Q: The target is an NlpC/P60 domain-containing protein from Streptosporangiaceae, and the binder is a nanobody. How does the starting design sit on it?

Target: MKVTKSALQQAKAKRAIEMATNHLGDPYVWGATGPRAFDCSGLVQFAWRKAGVTLPRTTWSMLSAVKKKVALAHLKPGDLIFTDGGGHVGMYIGHDKVIAAPHTGAVVRIDSLSGYWSSSFVSAVRPDA

Starting design: QVQLQESGGGLVQPGGSLRLSCSASGSSFIIHAMGWYRQALGKQRELVANISKSGYTNYIDSVKGRFTISRDNAKNMVYLQMNSLKPEDTAVYFCNAYLTRNGVPGDTGEYWGQGTQVTVSS

Structure prediction before any mutation:
């Protein structure tokens, strides 16, 4: 059976979300890319790598390299949301929720989209789309 | 349905110890991080300690060296050993967990127990 491009991308997004959620509660460490500690872009890179998609290391490189830009109103699970002028990133997991490694002193957590992530929204992209 | 249930709270003198326990029960869920929060009268709920699925622990500064979080993944239990208790530790302590329900990654969220009172006074 043939799988559409869109269905395959969403299957990879589901896997990326599963990988990120396995690390809820793990520490934020600047420069870390897994498997036990993460910074914001490191978490997203790790998660998508586990889904077979290689992303660049930094938020700005991700914005440049990922071609599919997404409006806030059209987010799908797996989409990357950028804030802080493009210097911070989280992953939309569906159901108005964003998973992220937020900052030093914090741990990987889930936030509501409707708070900080939507009010400070800069851009969103869809990996492998 | 998933329920978190705390136990082990009570009244203790300064310098004393208590051990809090929390169990997660129900069906069709995967537990990720677990933790303890507390809320003193007239104050906002604050994190006390967090433990990830793999065992990484994180504590607020005011309890480091006095409190120890641990978990038993086979029993879906998290514990908070509280030593050298001070009056300022008086609060309702809440168990917290991130759970994924029914194998749906987007259905991952925070769950809370009802709380257990800890009172430290002479």
């Amino acid at each position: 059976m043939k799988v559409t491009k869109s269905a395959l991308q969403q299957a990879k997004a589901k896997r990326a979300i599963e990988m990120a959620t396995n690390h809820l509660g793990d520490p934020y460490v600047w420069g870390a890319t897994g498997p036990r500690a993460f910074d914001c872009s490191g978490l997203v890179q790790f998660a998508w790598r586990k889904a077979g998609v290689t992303l660049p290391r930094t938020t700005w490189s991700m914005l440049s390299a990922v071609k599919k830009k997404v409006a806030l109103a059209h987010l799908k699970p797996g989409d990357l949301i950028f804030t802080d002028g493009g210097g911070h990133v989280g992953m939309y997991i569906g159901h108005d929720k964003v998973i992220a490694a937020p900052h030093t002193g914090a741990v990987v957590r889930i936030d509501s989209l409707s708070g900080y992530w939507s009010s400070s929204f800069v851009s969103a992209v869809r990996p492998d789309a | 349905q998933v329920q978190l249930q705390e136990s082990g709270g009570g009244l203790v003198q300064p310098g004393g110890s208590l051990r809090l326990s929390c169990s997660a029960s129900g069906s069709s869920f995967i537990i990720h991080a677990m933790g303890w929060y507390r809320q003193a009268l007239g104050k906002q709920r604050e994190l006390v300690a967090n433990i990830s699925k793999s065992g990484y622990t994180n504590y607020i500064d005011s309890v480091k060296g006095r409190f120890t979080i641990s978990r038993d993944n086979a029993k879906n239990m998290v514990y908070l050993q509280m030593n050298s208790l001070k009056p300022e530790d008086t609060a309702v302590y809440f168990c917290n967990a991130y759970l994924t329900r029914n194998g749906v990654p987007g259905d991952t969220g925070e769950y809370w127990g009802q709380g257990t009172q800890v009172t430290v006074s002479s």

A: Every structure and outcome here is a computed prediction, and nothing is measured. Numbering is sequential along each chain, with no antibody scheme.

In the binder's CDR1, H32 and A33 rest against target L24. In CDR2, N50, S52, Y56 and N58 cover the target's G25 to P27 loop and V107. In CDR3, Y98 spans target L24 and I110, P105 lies along a target helix, and T108 reaches target T21, K97 and I110.

Q: With that as the parent sequence, what do S54P and G109P do?

A: The variant scores far below the parent sequence. S54 only grazes target D26 and R36, and G109 grazes target K97. With the prolines, no reliable pose emerges. Proline restricts the backbone, so either edit might distort its loop.

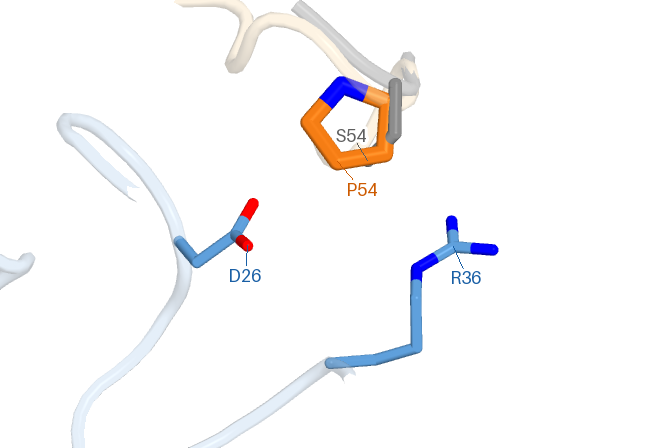
S54P overlaid on the earlier pose near target D26 and R36, with the old side chain gray, the new one orange and target residues blue. Throughout, dashed lines are the polar contacts of just the one model drawn; the text goes by what most predictions agree on, which may be fewer bonds.

Q: What about S54N with G106L?

A: This also scores far below the parent sequence, with no dependable placement. Like S54, G106 makes only light contact, skimming target I93 to H95, so the contacts leave the drop unexplained.

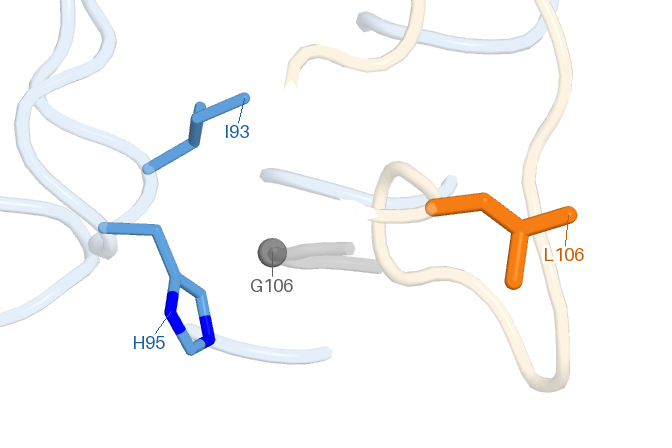
G106L overlaid on the earlier pose, beside target I93 and H95.

Q: And H32D with T108S?

A: The pair scores far below the parent sequence, and its pose is uncertain. H32 hydrogen-bonds to the backbone of target T21, while T108 leans on target T21 and I110. Aspartate may be unwelcome near target E18, and serine lacks threonine's methyl group, but neither effect is isolated.

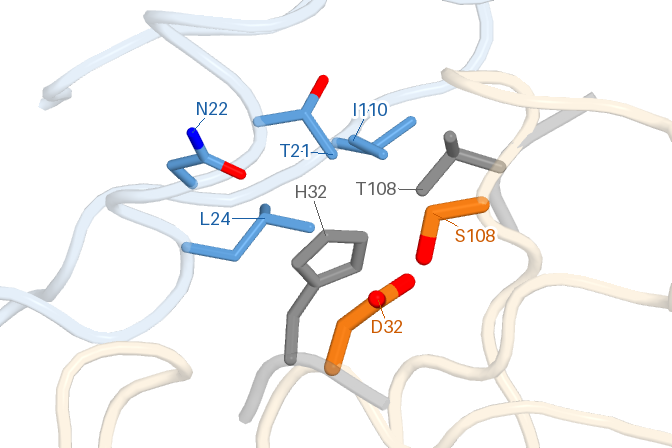
T108S and H32D with target T21, N22, L24 and I110.

Q: How do A33V, S54G and Y98H fare?

A: They score far below the parent sequence, without a trustworthy pose. A33 and Y98 both sit against target L24, and Y98 hydrogen-bonds to the backbone of target I110. Valine could crowd that patch, or the shorter histidine could fail to span it.

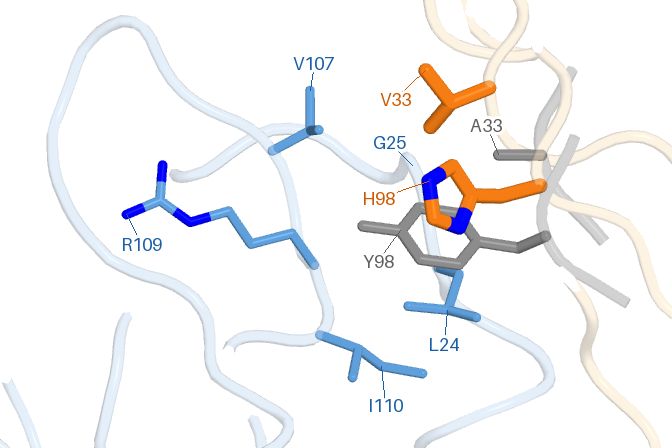
Y98H and A33V with target L24, G25, V107, R109 and I110.

Q: What happens with Y56R, G106L and T108P?

A: The variant scores far below the parent sequence and cannot be placed with confidence. It gives up the ring lying on target D26 and P27, and adds bulk at binder position 106. Proline may also disturb the backbone that bonds to target K97, though any of these edits could be responsible.

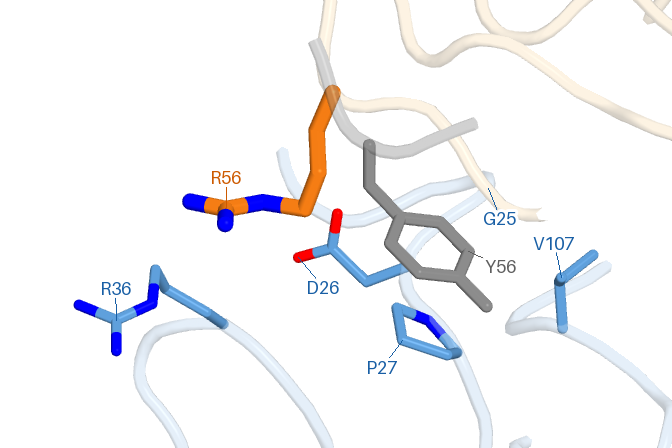
Y56R among target G25, D26, P27, R36 and V107.

Q: What about H32R and G109D?

A: This variant scores above the parent sequence and replaces it. R32 keeps histidine's packing against target T21 and L24, hydrogen-bonds to T21 and N22, and adds a salt bridge to E18. D109 turns a glancing contact with target K97 into a salt bridge. Together the charge pairs plausibly outweigh binder T108 losing its contact with target T21 and its bond to K97.

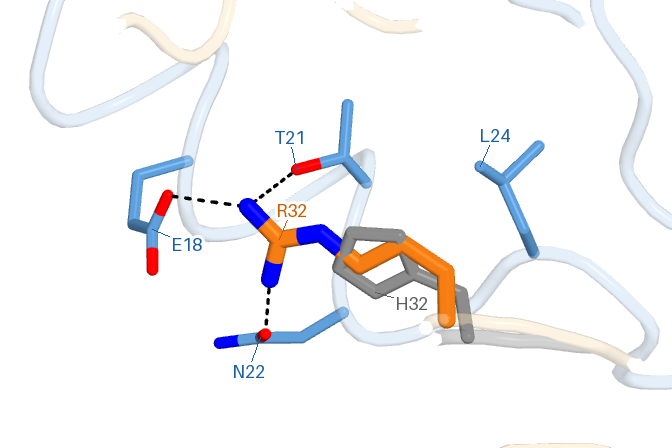
H32R with target E18, T21, N22 and L24.

Q: From there, what do S54G and Y56D do?

A: They score below the parent sequence. G54 has no stable contact. Y56 rests on target P27, whereas D56 forms a salt bridge with target R36 but sits near the negative D26. Repulsion may explain why binder N50, S52 and N58 also lose contacts.

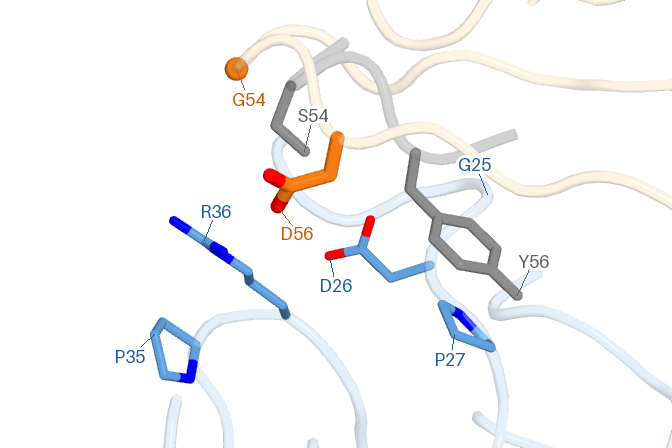
Y56D and S54G with target G25, D26, P27, P35 and R36.

Q: And Y98I with G103M?

A: That variant scores far below the parent sequence. I98 merely brushes target L24, losing tyrosine's packing and its hydrogen bond to target I110. Binder position 103 grazes target K14 either way, so losing tyrosine is the likelier cause.

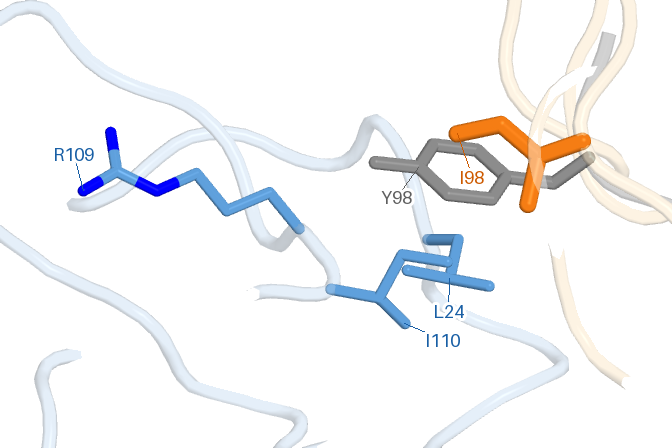
Y98I beside target L24, R109 and I110.

Q: How about N50Q and G106F?

A: Together they score far below the parent sequence. F106 gains packing against target I17, T21, I93 and H95, but the pose shifts. Q50 lacks asparagine's bond to the backbone of target G25, and binder R32 loses its hold on target E18 and T21. The added bulk seems to displace more useful contacts.

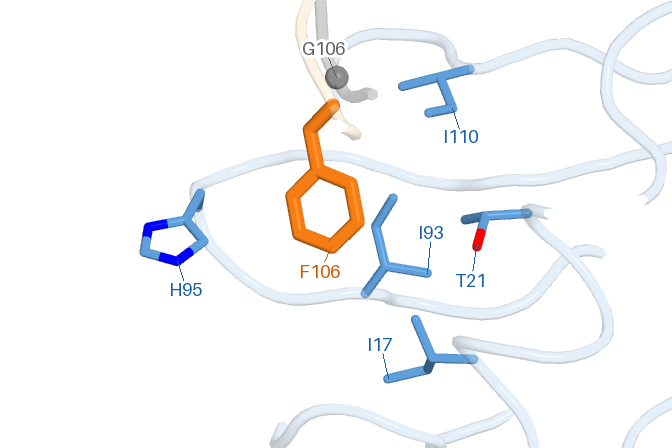
G106F with target I17, T21, I93, H95 and I110, the old binder overlaid on the new pose.

Q: What comes of R32I, S54L and Y56D?

A: The result scores below the parent sequence. I32 still lies against target T21 and L24 but cannot make arginine's salt bridge or hydrogen bonds. L54 only skims target H23, and D56 again pairs with target R36 while approaching D26. Lost polar contacts and repulsion could both contribute.

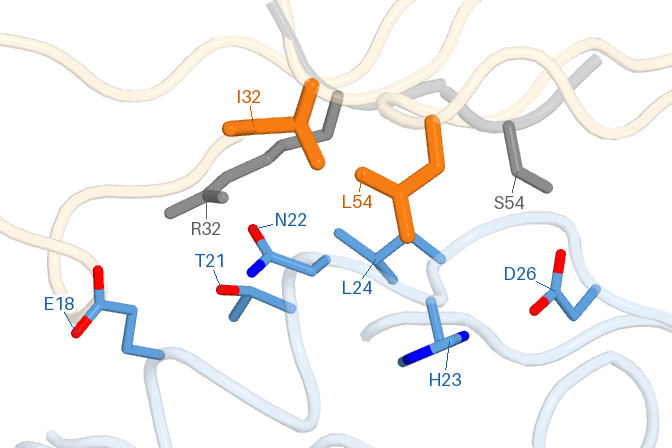
R32I and S54L with target E18, T21, N22, H23, L24 and D26.

Q: And Y56D with D109S?

A: This scores below the parent sequence too. S109 gives up the salt bridge to target K97, and D56 leaves target P27 for R36, close to D26. Every variant carrying Y56D drops, which suggests aspartate is poorly suited there, although it never appears alone.

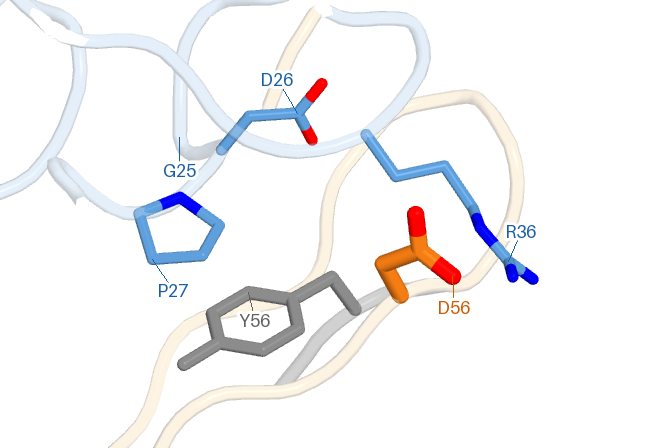
Y56D near target G25, D26, P27 and R36.

Q: What do V104N, G106Q and D107F do?

A: They score above the parent sequence, and all are carried forward. Where glycine made only light contact, Q106 rests on target P77 and makes a backbone hydrogen bond to target K97. F107 settles against target H95, which aspartate hardly reached, and N104 brushes target K14. Binder T108 also regains target T21. Fuller coverage by CDR3 probably helps, but no single edit can take the credit.

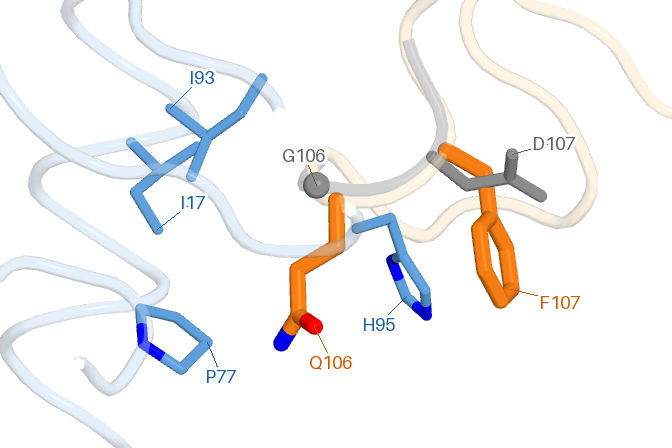
G106Q and D107F with target I17, P77, I93 and H95.

Q: What about N50T with P105A?

A: Scoring above the parent sequence, this variant takes its place. T50 keeps the bond to the backbone of target G25 and adds packing on target V107, which suits a side chain bearing both hydroxyl and methyl groups. A105 stays on target I17 and E18 while trading K14 for T21.

Elsewhere, binder Y56, N58 and Y98 gain contacts with target R36, P27 and R109, respectively, while binder R32, S52 and S54 lose some. The benefit may come from this wider resettling.

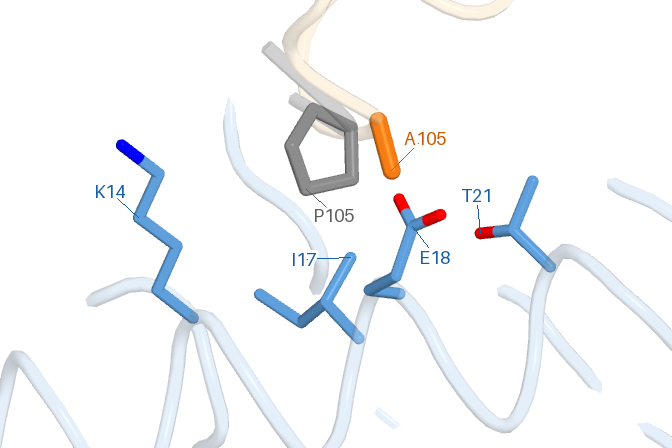
P105A beside target K14, I17, E18 and T21.

Q: How do T50S and Q106N fare?

A: They score far below the parent sequence. S50 only grazes target G25 and V107, and N106 loses the packing on target P77 and the bond to K97. Each edit removes just one carbon, suggesting that fit is exacting at one or both sites.

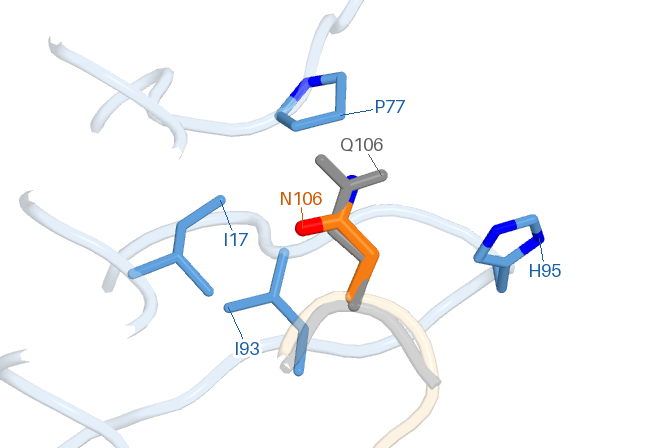
Q106N with target I17, P77, I93 and H95.

Q: And Y56F, N58E and Y98P?

A: That combination scores far below the parent sequence. F56 stays against target R36 but loses tyrosine's hydrogen bond to it, and E58 still meets target P27. P98 retains target L24 but lets go of R109 and I110. As with the other replacements of Y98, losing its reach is a likely cause, though not an isolated one.

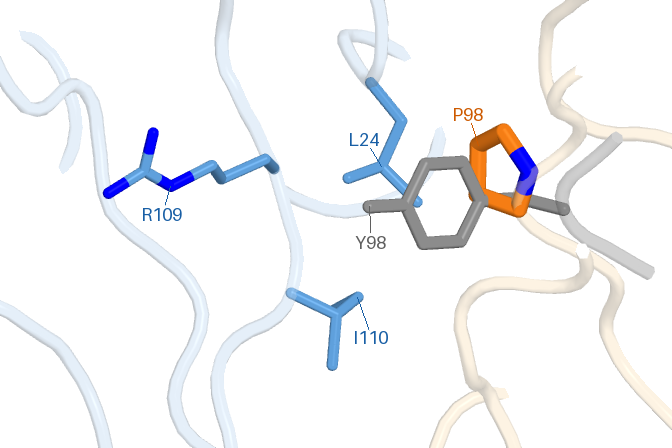
Y98P with target L24, R109 and I110.

Q: What happens with R32G and Q106I?

A: The variant scores below the parent sequence. G32 loses all of arginine's steady contacts with target E18, T21, N22 and L24. I106 keeps the backbone bond to target K97 and moves from P77 to I17 and H95. The gap left in CDR1 looks like the greater cost.

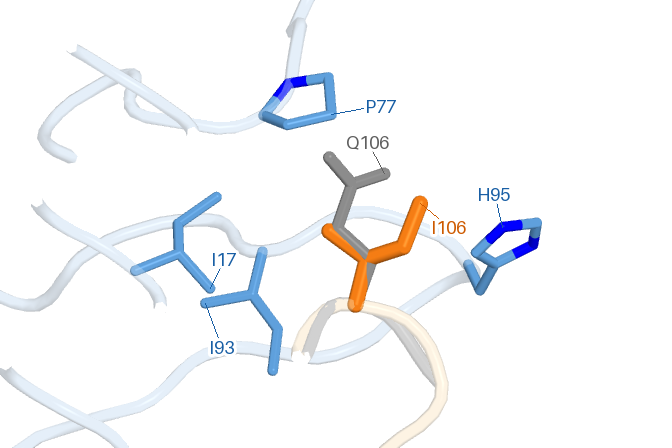
Q106I among target I17, P77, I93 and H95.

Q: What about R32Q with Y56H?

A: It scores about level with the parent sequence, which stays in place. Q32 holds only target L24, and H56 rests on target R36 without the hydrogen bond. The contacts do not explain why these losses are tolerated, but the salt bridge to target E18 appears dispensable here.

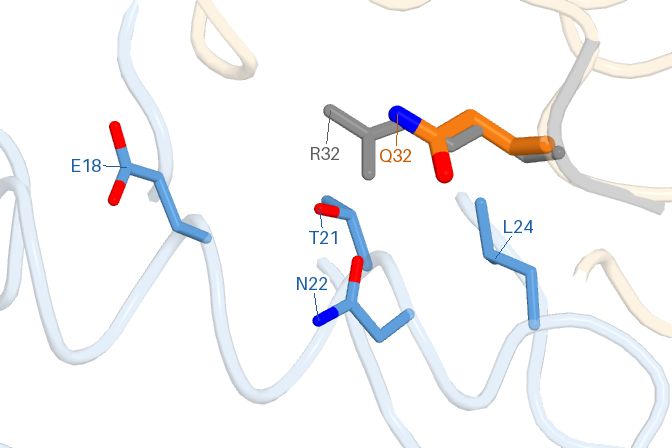
R32Q with target E18, T21, N22 and L24.

Q: And R32H with F107W?

A: This pair scores below the parent sequence. H32 keeps target T21 and L24, bonding to the T21 backbone instead of reaching E18 and N22. W107 lies on target H95 as phenylalanine does. Binder T50 and Y56 also lose contacts, and since glutamine is tolerated at position 32, that loosening of CDR2 may matter more than the salt bridge.

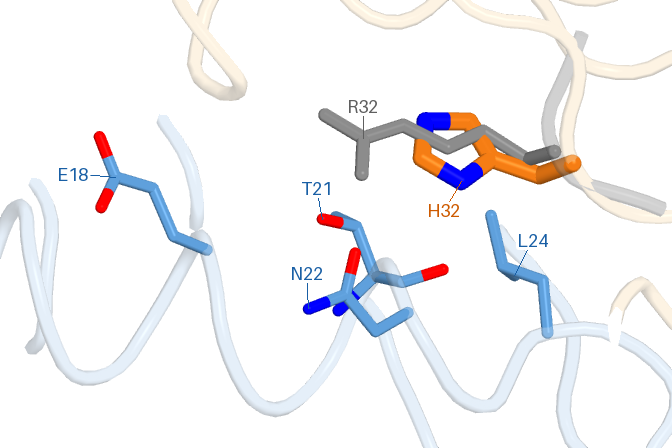
R32H with target E18, T21, N22 and L24.

Q: Which design is best overall?

A: The one carrying H32R, N50T, V104N, P105A, G106Q, D107F and G109D. It scores far above the starting design, and its interface is predicted with confidence.

Final design: QVQLQESGGGLVQPGGSLRLSCSASGSSFIIRAMGWYRQALGKQRELVATISKSGYTNYIDSVKGRFTISRDNAKNMVYLQMNSLKPEDTAVYFCNAYLTRNGNAQFTDEYWGQGTQVTVSS

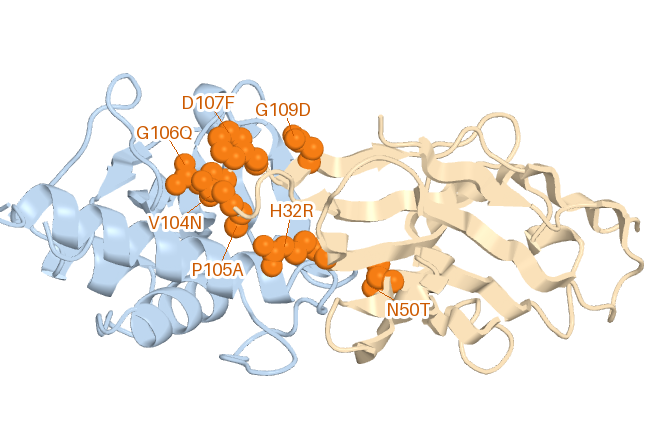
The whole final complex, with the target pale blue, the binder pale orange and side chains that differ from the start as orange spheres.

Q: So what does this target want from a binder?

A: The predictions favor tyrosine at binder position 98, spanning target L24, R109 and I110, with a small A33 also on L24. At position 32 they favor a long polar side chain: arginine reaches target E18 and N22, though glutamine is tolerated alongside Y56H. In CDR2, they favor threonine at 50 against target G25 and V107, and a polar ring at 56 against target R36.

Along CDR3, the preferred combination is a small A105 on the target helix, Q106 on target P77, an aromatic F107 on target H95, T108 on target T21 and I110, and an acidic D109 opposite target K97.

They disfavor replacing Y98, putting aspartate at 56 near target D26, stripping position 32 to glycine, and shortening T50 and Q106 together. Variants with leucine, isoleucine or phenylalanine at 106, or with new prolines, also score below their parent sequence. Because the edits always come in groups, each preference at a single position remains an inference.